Scientist: The surface our minibinder covers combines helix, strand and loop, mostly near the two ends of the target chain. The target is archaeal large ribosomal subunit protein uL23.

Its sequence is: MSIETFAILKHPLTTEKNVKLMQNENKLVFVVDRRASKIEIKKAAEELFKIKITKINTCILPSGKKKAYLKLSAETPAIDVATQLGLL

The 83-residue starting binder is: PPHLTQEQREDIIAEILRLAVELVENGPDQRAIDRVKELIRMVGHNPATRRELRLVLRMIGKFAEGEVAEYIQEFLEILEAAQ

Backbone model:
């Protein structure tokens, strides 16, 4: 694992809306490098957090920031991962 | 502390990350260290932002050595004191 991981995964988002995504859709939300591909984001997140990601969606916000929605495998509740990371 | 929007707090986390990575890559820089401390104090009272920034600082700390590792630990202490 290298510091290059933080060139891709910048920081989590833990607003109320994103907490609801953890509960209802089993997703974690991160701000990521605008230039990062879904493949790079998946690799970085799986290595950093030791999780299995089944799907990634991204969008570009009006601010120019890129958000990534990381769908976790059903065996890995996003709420539990967020709790282990100290996000909740 | 000034009233900050969520977007402003997110921008501050991103700036802290940028400066901390520079410290890890280039070594201690007092201007950058002082700026990180200032930025933490601006946002550290917000509970969600504190939790997000704690994760960021913990993860960067894994790459830090020597004096920089000591400064990263100091940043975490300042963050935890900003209840």
């Amino acid at each position: 694992m290298s510091i290059e991981t933080f060139a891709i995964l910048k920081h989590p988002l833990t607003t109320e809306k994103n907490v609801k995504l953890m509960q209802n859709e089993n997703k974690l939300v991160f701000v990521v490098d605008r230039r990062a591909s879904k493949i790079e984001i998946k690799k970085a997140a799986e290595e950093l957090f030791k999780i299995k990601i089944t799907k990634i969606n991204t969008c570009i916000l009006p601010s120019g920031k890129k958000k990534a929605y990381l769908k976790l495998s059903a065996e890995t509740p996003a709420i539990d991962v967020a709790t282990q990371l100290g996000l909740l | 502390p000034p009233h900050l929007t969520q977007e402003q707090r997110e921008d501050i986390i991103a700036e802290i990350l940028r400066l901390a990575v520079e410290l890890v890559e280039n070594g201690p820089d007092q201007r950058a260290i002082d700026r990180v401390k200032e930025l933490i104090r601006m946002v550290g009272h917000n509970p969600a932002t504190r939790r997000e920034l704690r994760l960021v600082l913990r993860m960067i700390g894994k790459f830090a050595e020597g004096e920089v590792a000591e400064y990263i630990q100091e940043f975490l202490e300042i963050l935890e004191a900003a209840q």

Colleague: The binder meets that surface with helices 1 and 3. Every structure and binding effect we discuss is computed, and however plausible, none is measured.

Scientist: How does the first trial go, with L17V in binder helix 1?

Colleague: It is predicted to strengthen binding and becomes the running best. Leucine rests against target F6 and K10, whereas the shorter valine only grazes them. Binder V24 also loses target I3, and binder L55 loses target P12, so the contacts do not explain the gain.

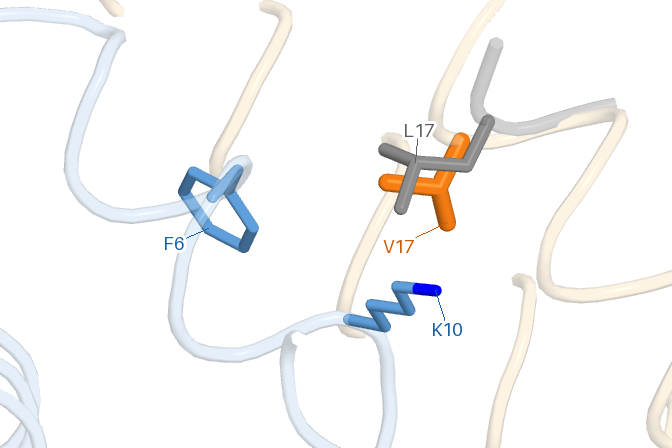
Binder L17V beside target F6 and K10, with the old side chain gray, the new one orange and target residues blue. Dashes in these pictures mark polar contacts in a single prediction; some don't hold up in repeat predictions, and the text doesn't count them.

Scientist: Keeping V17, what about E10Q in the same helix?

Colleague: That ranks lower. Glutamine still lies against target H11 and L13, but the glutamate's salt bridge to target K65 and its backbone hydrogen bond with H11 disappear. With the shapes so similar, the missing negative charge is the likely cause.

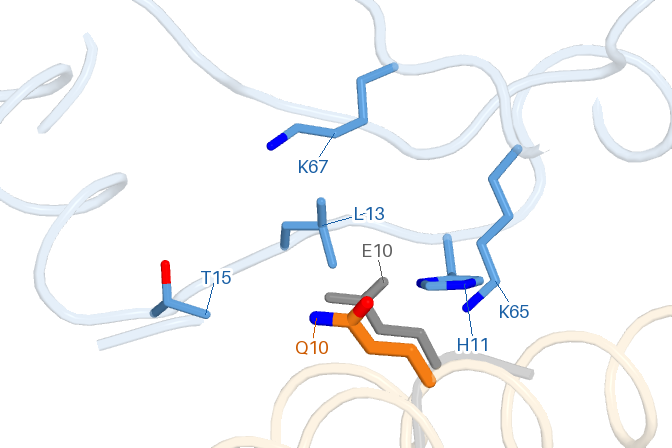
Binder E10Q with target H11, L13, T15, K65 and K67.

Scientist: And E25W+E52L, in helices 1 and 3?

Colleague: The pair is expected to reduce affinity greatly. Beforehand, binder E25 touches target I3, while binder E52 lies along target P12, L13 and T14, hydrogen bonding to T14's side chain and backbone. Afterward, the binder cannot be placed reliably. Leucine's side chain cannot make those bonds, but either substitution could be responsible.

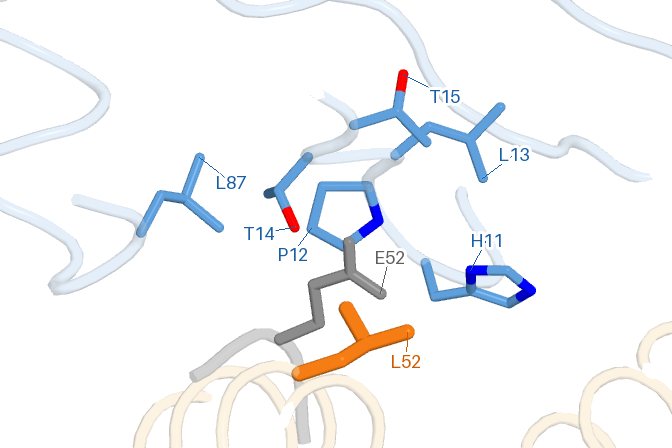
Binder E52L with target H11, P12, L13, T14, T15 and L87.

Scientist: What does F63W do in helix 3?

Colleague: It is predicted to weaken binding. Phenylalanine nestles among target M1, S2, I3 and F6, and tryptophan keeps all but F6. The larger ring probably fits less well against that aromatic neighbor.

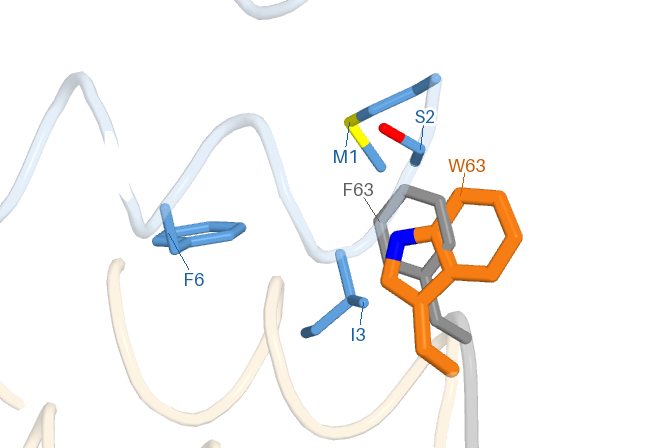
Binder F63W with target M1, S2, I3 and F6.

Scientist: Back in helix 1, how does D11E fare?

Colleague: It ranks far lower. Aspartate forms a salt bridge with target K65, while the glutamate variant has no dependable placement on the target. The charge is unchanged, so side-chain length may matter, though there are no new contacts to confirm it.

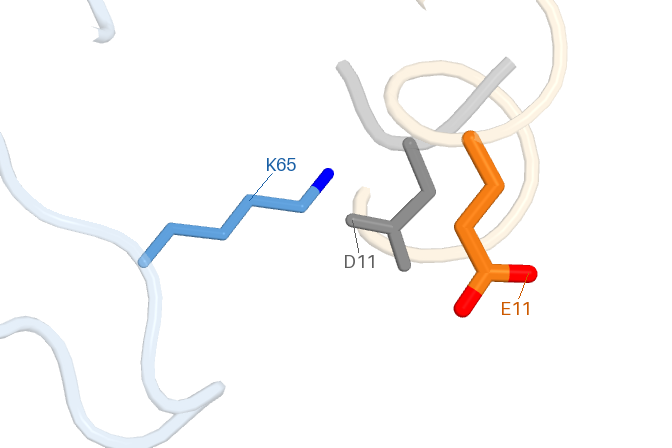
Binder D11E with target K65.

Scientist: What about E7L, one turn earlier?

Colleague: This is expected to be a weaker binder. Glutamate hydrogen bonds to target S63 in a loop, whereas leucine merely brushes target K65. It seems to give up a polar interaction with little hydrophobic contact in return.

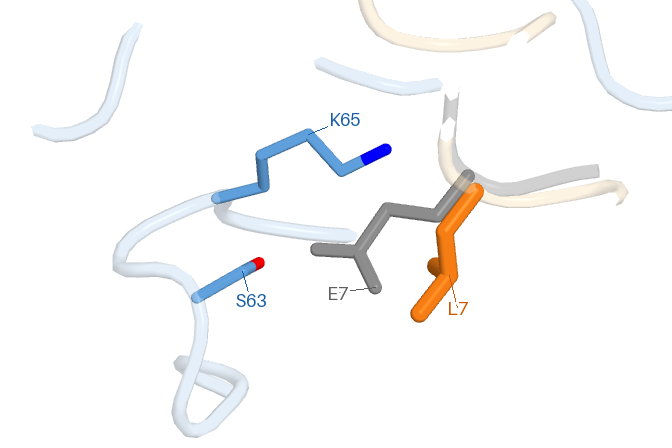
Binder E7L with target S63 and K65.

Scientist: How does E10Y compare with the running best?

Colleague: It is expected to reduce affinity. Tyrosine leans on target L13 and T15 and makes a backbone hydrogen bond with target K65, but loses the salt bridge and the contacts with target H11. As with glutamine, a neutral residue appears unable to replace the acid.

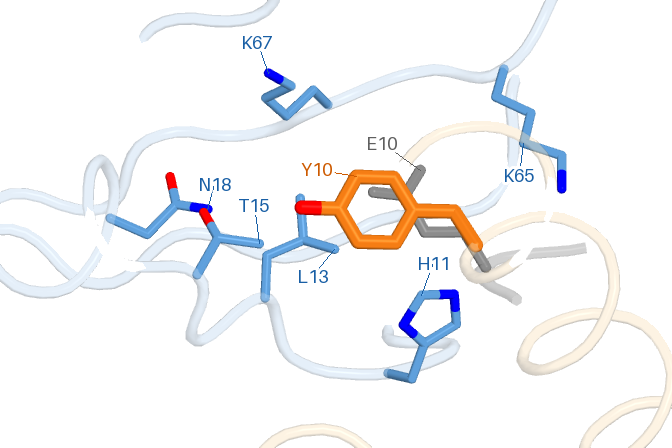
Binder E10Y with target H11, L13, T15, N18, K65 and K67.

Scientist: And E25F by itself?

Colleague: Binding is predicted to weaken sharply. Glutamate sits against target I3, but with phenylalanine no trustworthy arrangement of the complex emerges. An aromatic ring may be unsuitable here despite the hydrophobic neighbor. That makes E25W a suspect in the earlier pair, without clearing E52L.

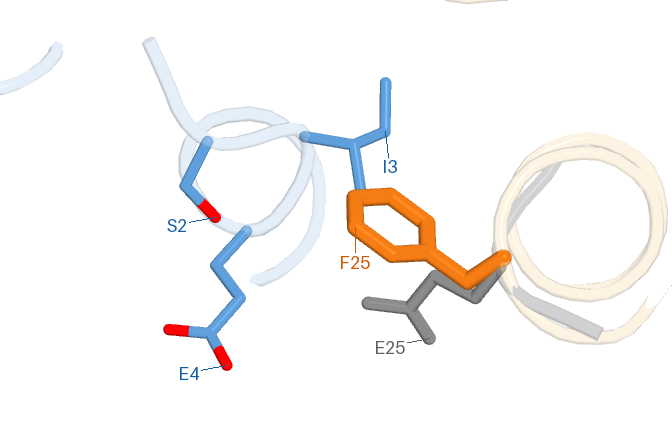
Binder E25F, laid onto the earlier design's pose, with target S2, I3 and E4.

Scientist: What happens with I13S, midway along helix 1?

Colleague: It ranks lower. Isoleucine rests on target H11, while the small, polar serine has no lasting contact, and the binder shifts. Binder V17 and V21 gain contact with target F6, but binder D11 loses its salt bridge to target K65 and binder E10 leaves target L13. The shift probably costs more than it returns.

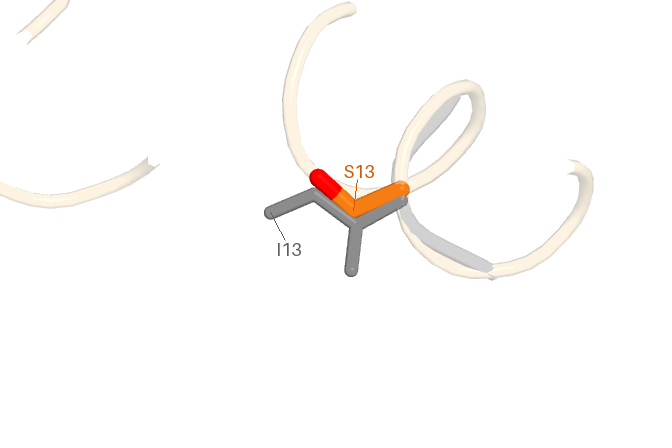
Binder I13S, with the old binder laid onto the new pose and no target residue close enough to draw.

Scientist: Still on the L17V design, what does R18D do in helix 1?

Colleague: It is expected to enhance affinity and joins the running best. Arginine has no steady partner, whereas aspartate forms a salt bridge with target K10. Offering that lysine an opposite charge plausibly outweighs the lost contact between binder E52 and target L13.

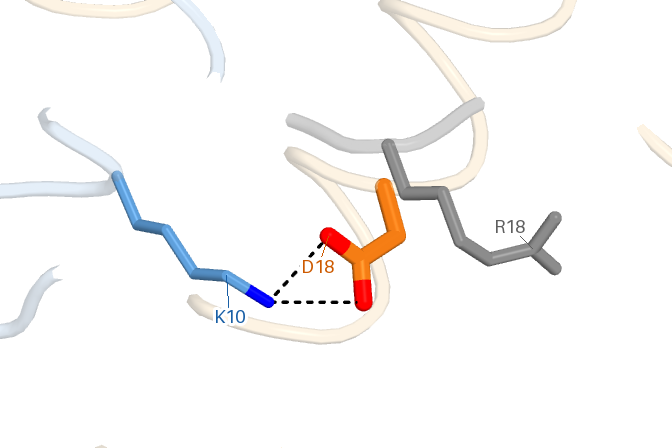
Binder R18D with target K10.

Scientist: With V17 and D18 in place, how about E25K?

Colleague: That ranks higher and is carried forward. Glutamate puts a negative charge close to target E4. Lysine forms a salt bridge with it and still touches target I3, apparently turning repulsion into attraction. Elsewhere, binder E10 gains a salt bridge to target K67, and binder V21 reaches target F6.

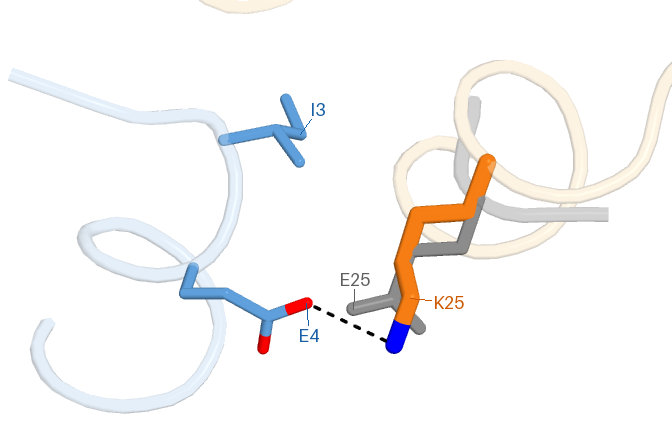
Binder E25K with target I3 and E4.

Scientist: What comes of I13S+K25R on that design?

Colleague: It is expected to be a much stronger binder, and both substitutions enter the running best. Arginine keeps the salt bridge to target E4 but leaves target I3. Serine now touches target H11, as isoleucine does. Binder D18 also settles against target K10, and binder V56 against target F6. Neither substitution can take the credit alone, and since I13S ranks lower in the earlier background, its effect may depend on the surrounding sequence.

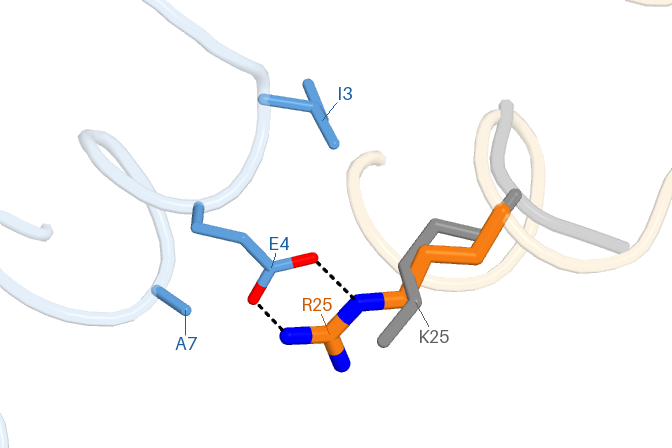
Binder K25R with target I3, E4 and A7.

Scientist: From there, what does S13V do?

Colleague: It is predicted to weaken binding, so serine stays. Both residues touch target H11, but with valine, binder V56 loses target F6. The cost may be indirect, through how the helices sit, since the local contact does not explain it.

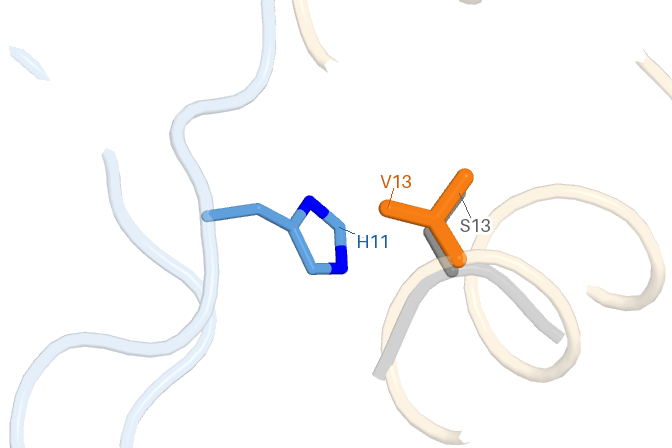
Binder S13V with target H11.

Scientist: And E70R, in helix 4?

Colleague: It ranks about the same and is not kept. Neither residue holds a contact with the target, which probably explains why reversing the charge matters so little. Binder E10 gains some contact with target H11, without evident benefit.

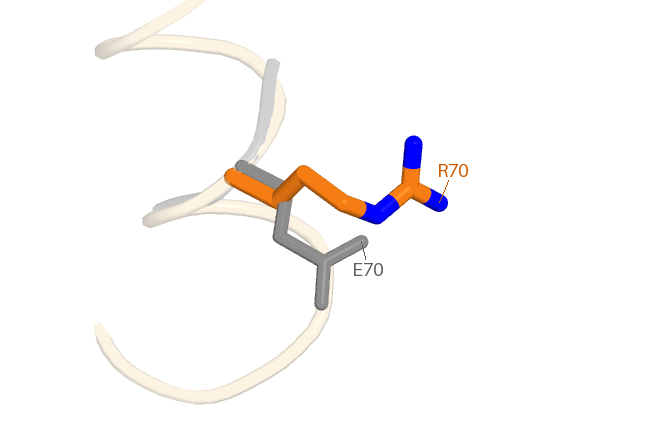
Binder E70R, with no target residue near enough to draw.

Scientist: How does the trial of I60W in helix 3 turn out?

Colleague: It is expected to reduce affinity greatly. Isoleucine fits against target I3 and F6. Tryptophan reaches target F6, L9, K10 and L48 and hydrogen bonds to the K10 backbone, but the binder moves. Binder R51 loses its hold on target L87, and binder E10 loses its salt bridge to target K67. The bulky ring seems to gain local contacts at the expense of the wider interface.

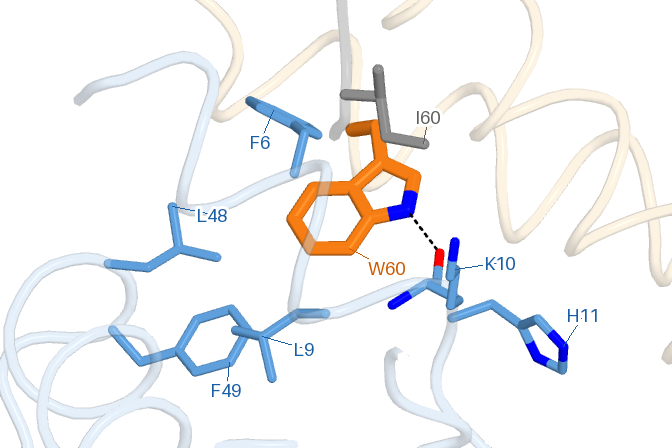
Binder I60W, with the old binder laid onto the new pose, beside target F6, L9, K10, H11, L48 and F49.

Scientist: What about E10D?

Colleague: That ranks lower. Aspartate keeps the backbone hydrogen bond with target H11 and rests against it, but loses target L13 and the salt bridges to target K65 and K67. Together with glutamine and tyrosine, this shorter acid suggests that the position needs both charge and reach.

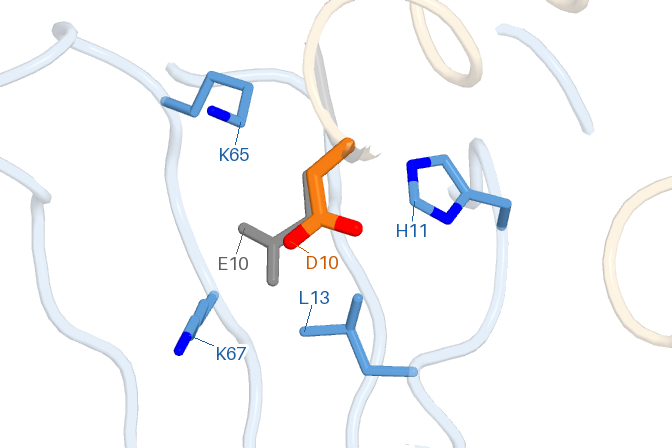
Binder E10D with target H11, L13, K65 and K67.

Scientist: And R25W+E52D?

Colleague: This is expected to be a far weaker binder. In the running best, binder R25 pairs with target E4 and binder E52 hydrogen bonds to target T14, but the variant has no reliable docking position. Tryptophan removes the charge and aspartate shortens the acid, so either or both could be at fault.

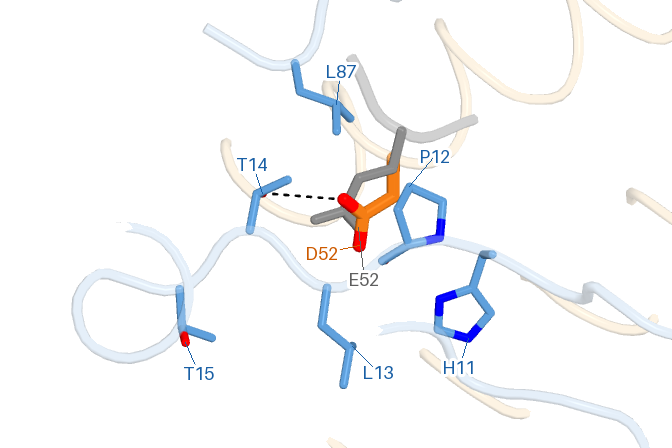
Binder E52D with target H11, P12, L13, T14, T15 and L87.

Scientist: Which design ranks highest overall?

Colleague: The one carrying I13S+L17V+R18D+E25R relative to the start. It is expected to be a far stronger binder than the starting design, and its interface is predicted with confidence.

Its sequence is: PPHLTQEQREDISAEIVDLAVELVRNGPDQRAIDRVKELIRMVGHNPATRRELRLVLRMIGKFAEGEVAEYIQEFLEILEAAQ

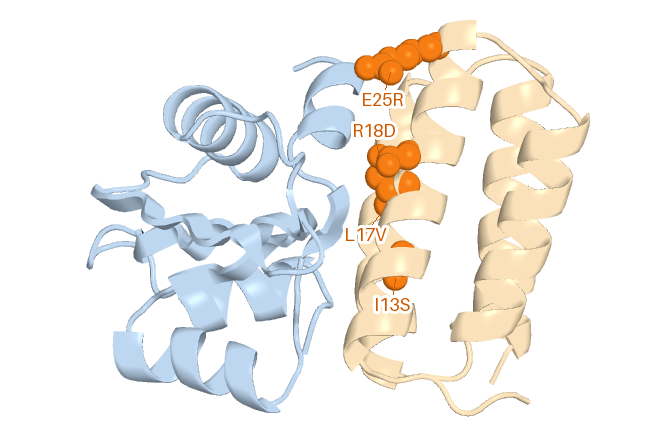
The whole final complex, with the target pale blue, the binder pale orange and side chains that differ from the start as orange spheres.

Scientist: So what does this target want from a binder?

Colleague: Along binder helix 1, the predictions favor matched charges of suitable length: E10 for target K65 and K67, D11 for target K65, D18 for target K10, and arginine or lysine at 25 for target E4. They also favor binder E7 for its hydrogen bond to target S63, and valine over leucine at 17. Serine at 13 is favored only in the later background, with binder D18 and R25.

On helix 3, the favored design sets hydrophobic V56, M59, I60 and F63 around target F6, with binder R51 and L55 against target L87. Binder E52 hydrogen bonds to target T14, though no trial isolates its contribution. The predictions argue against tryptophan at binder positions 60 or 63, an aromatic ring at 25, a neutral residue at 10, and treating aspartate and glutamate as interchangeable at 10 or 11.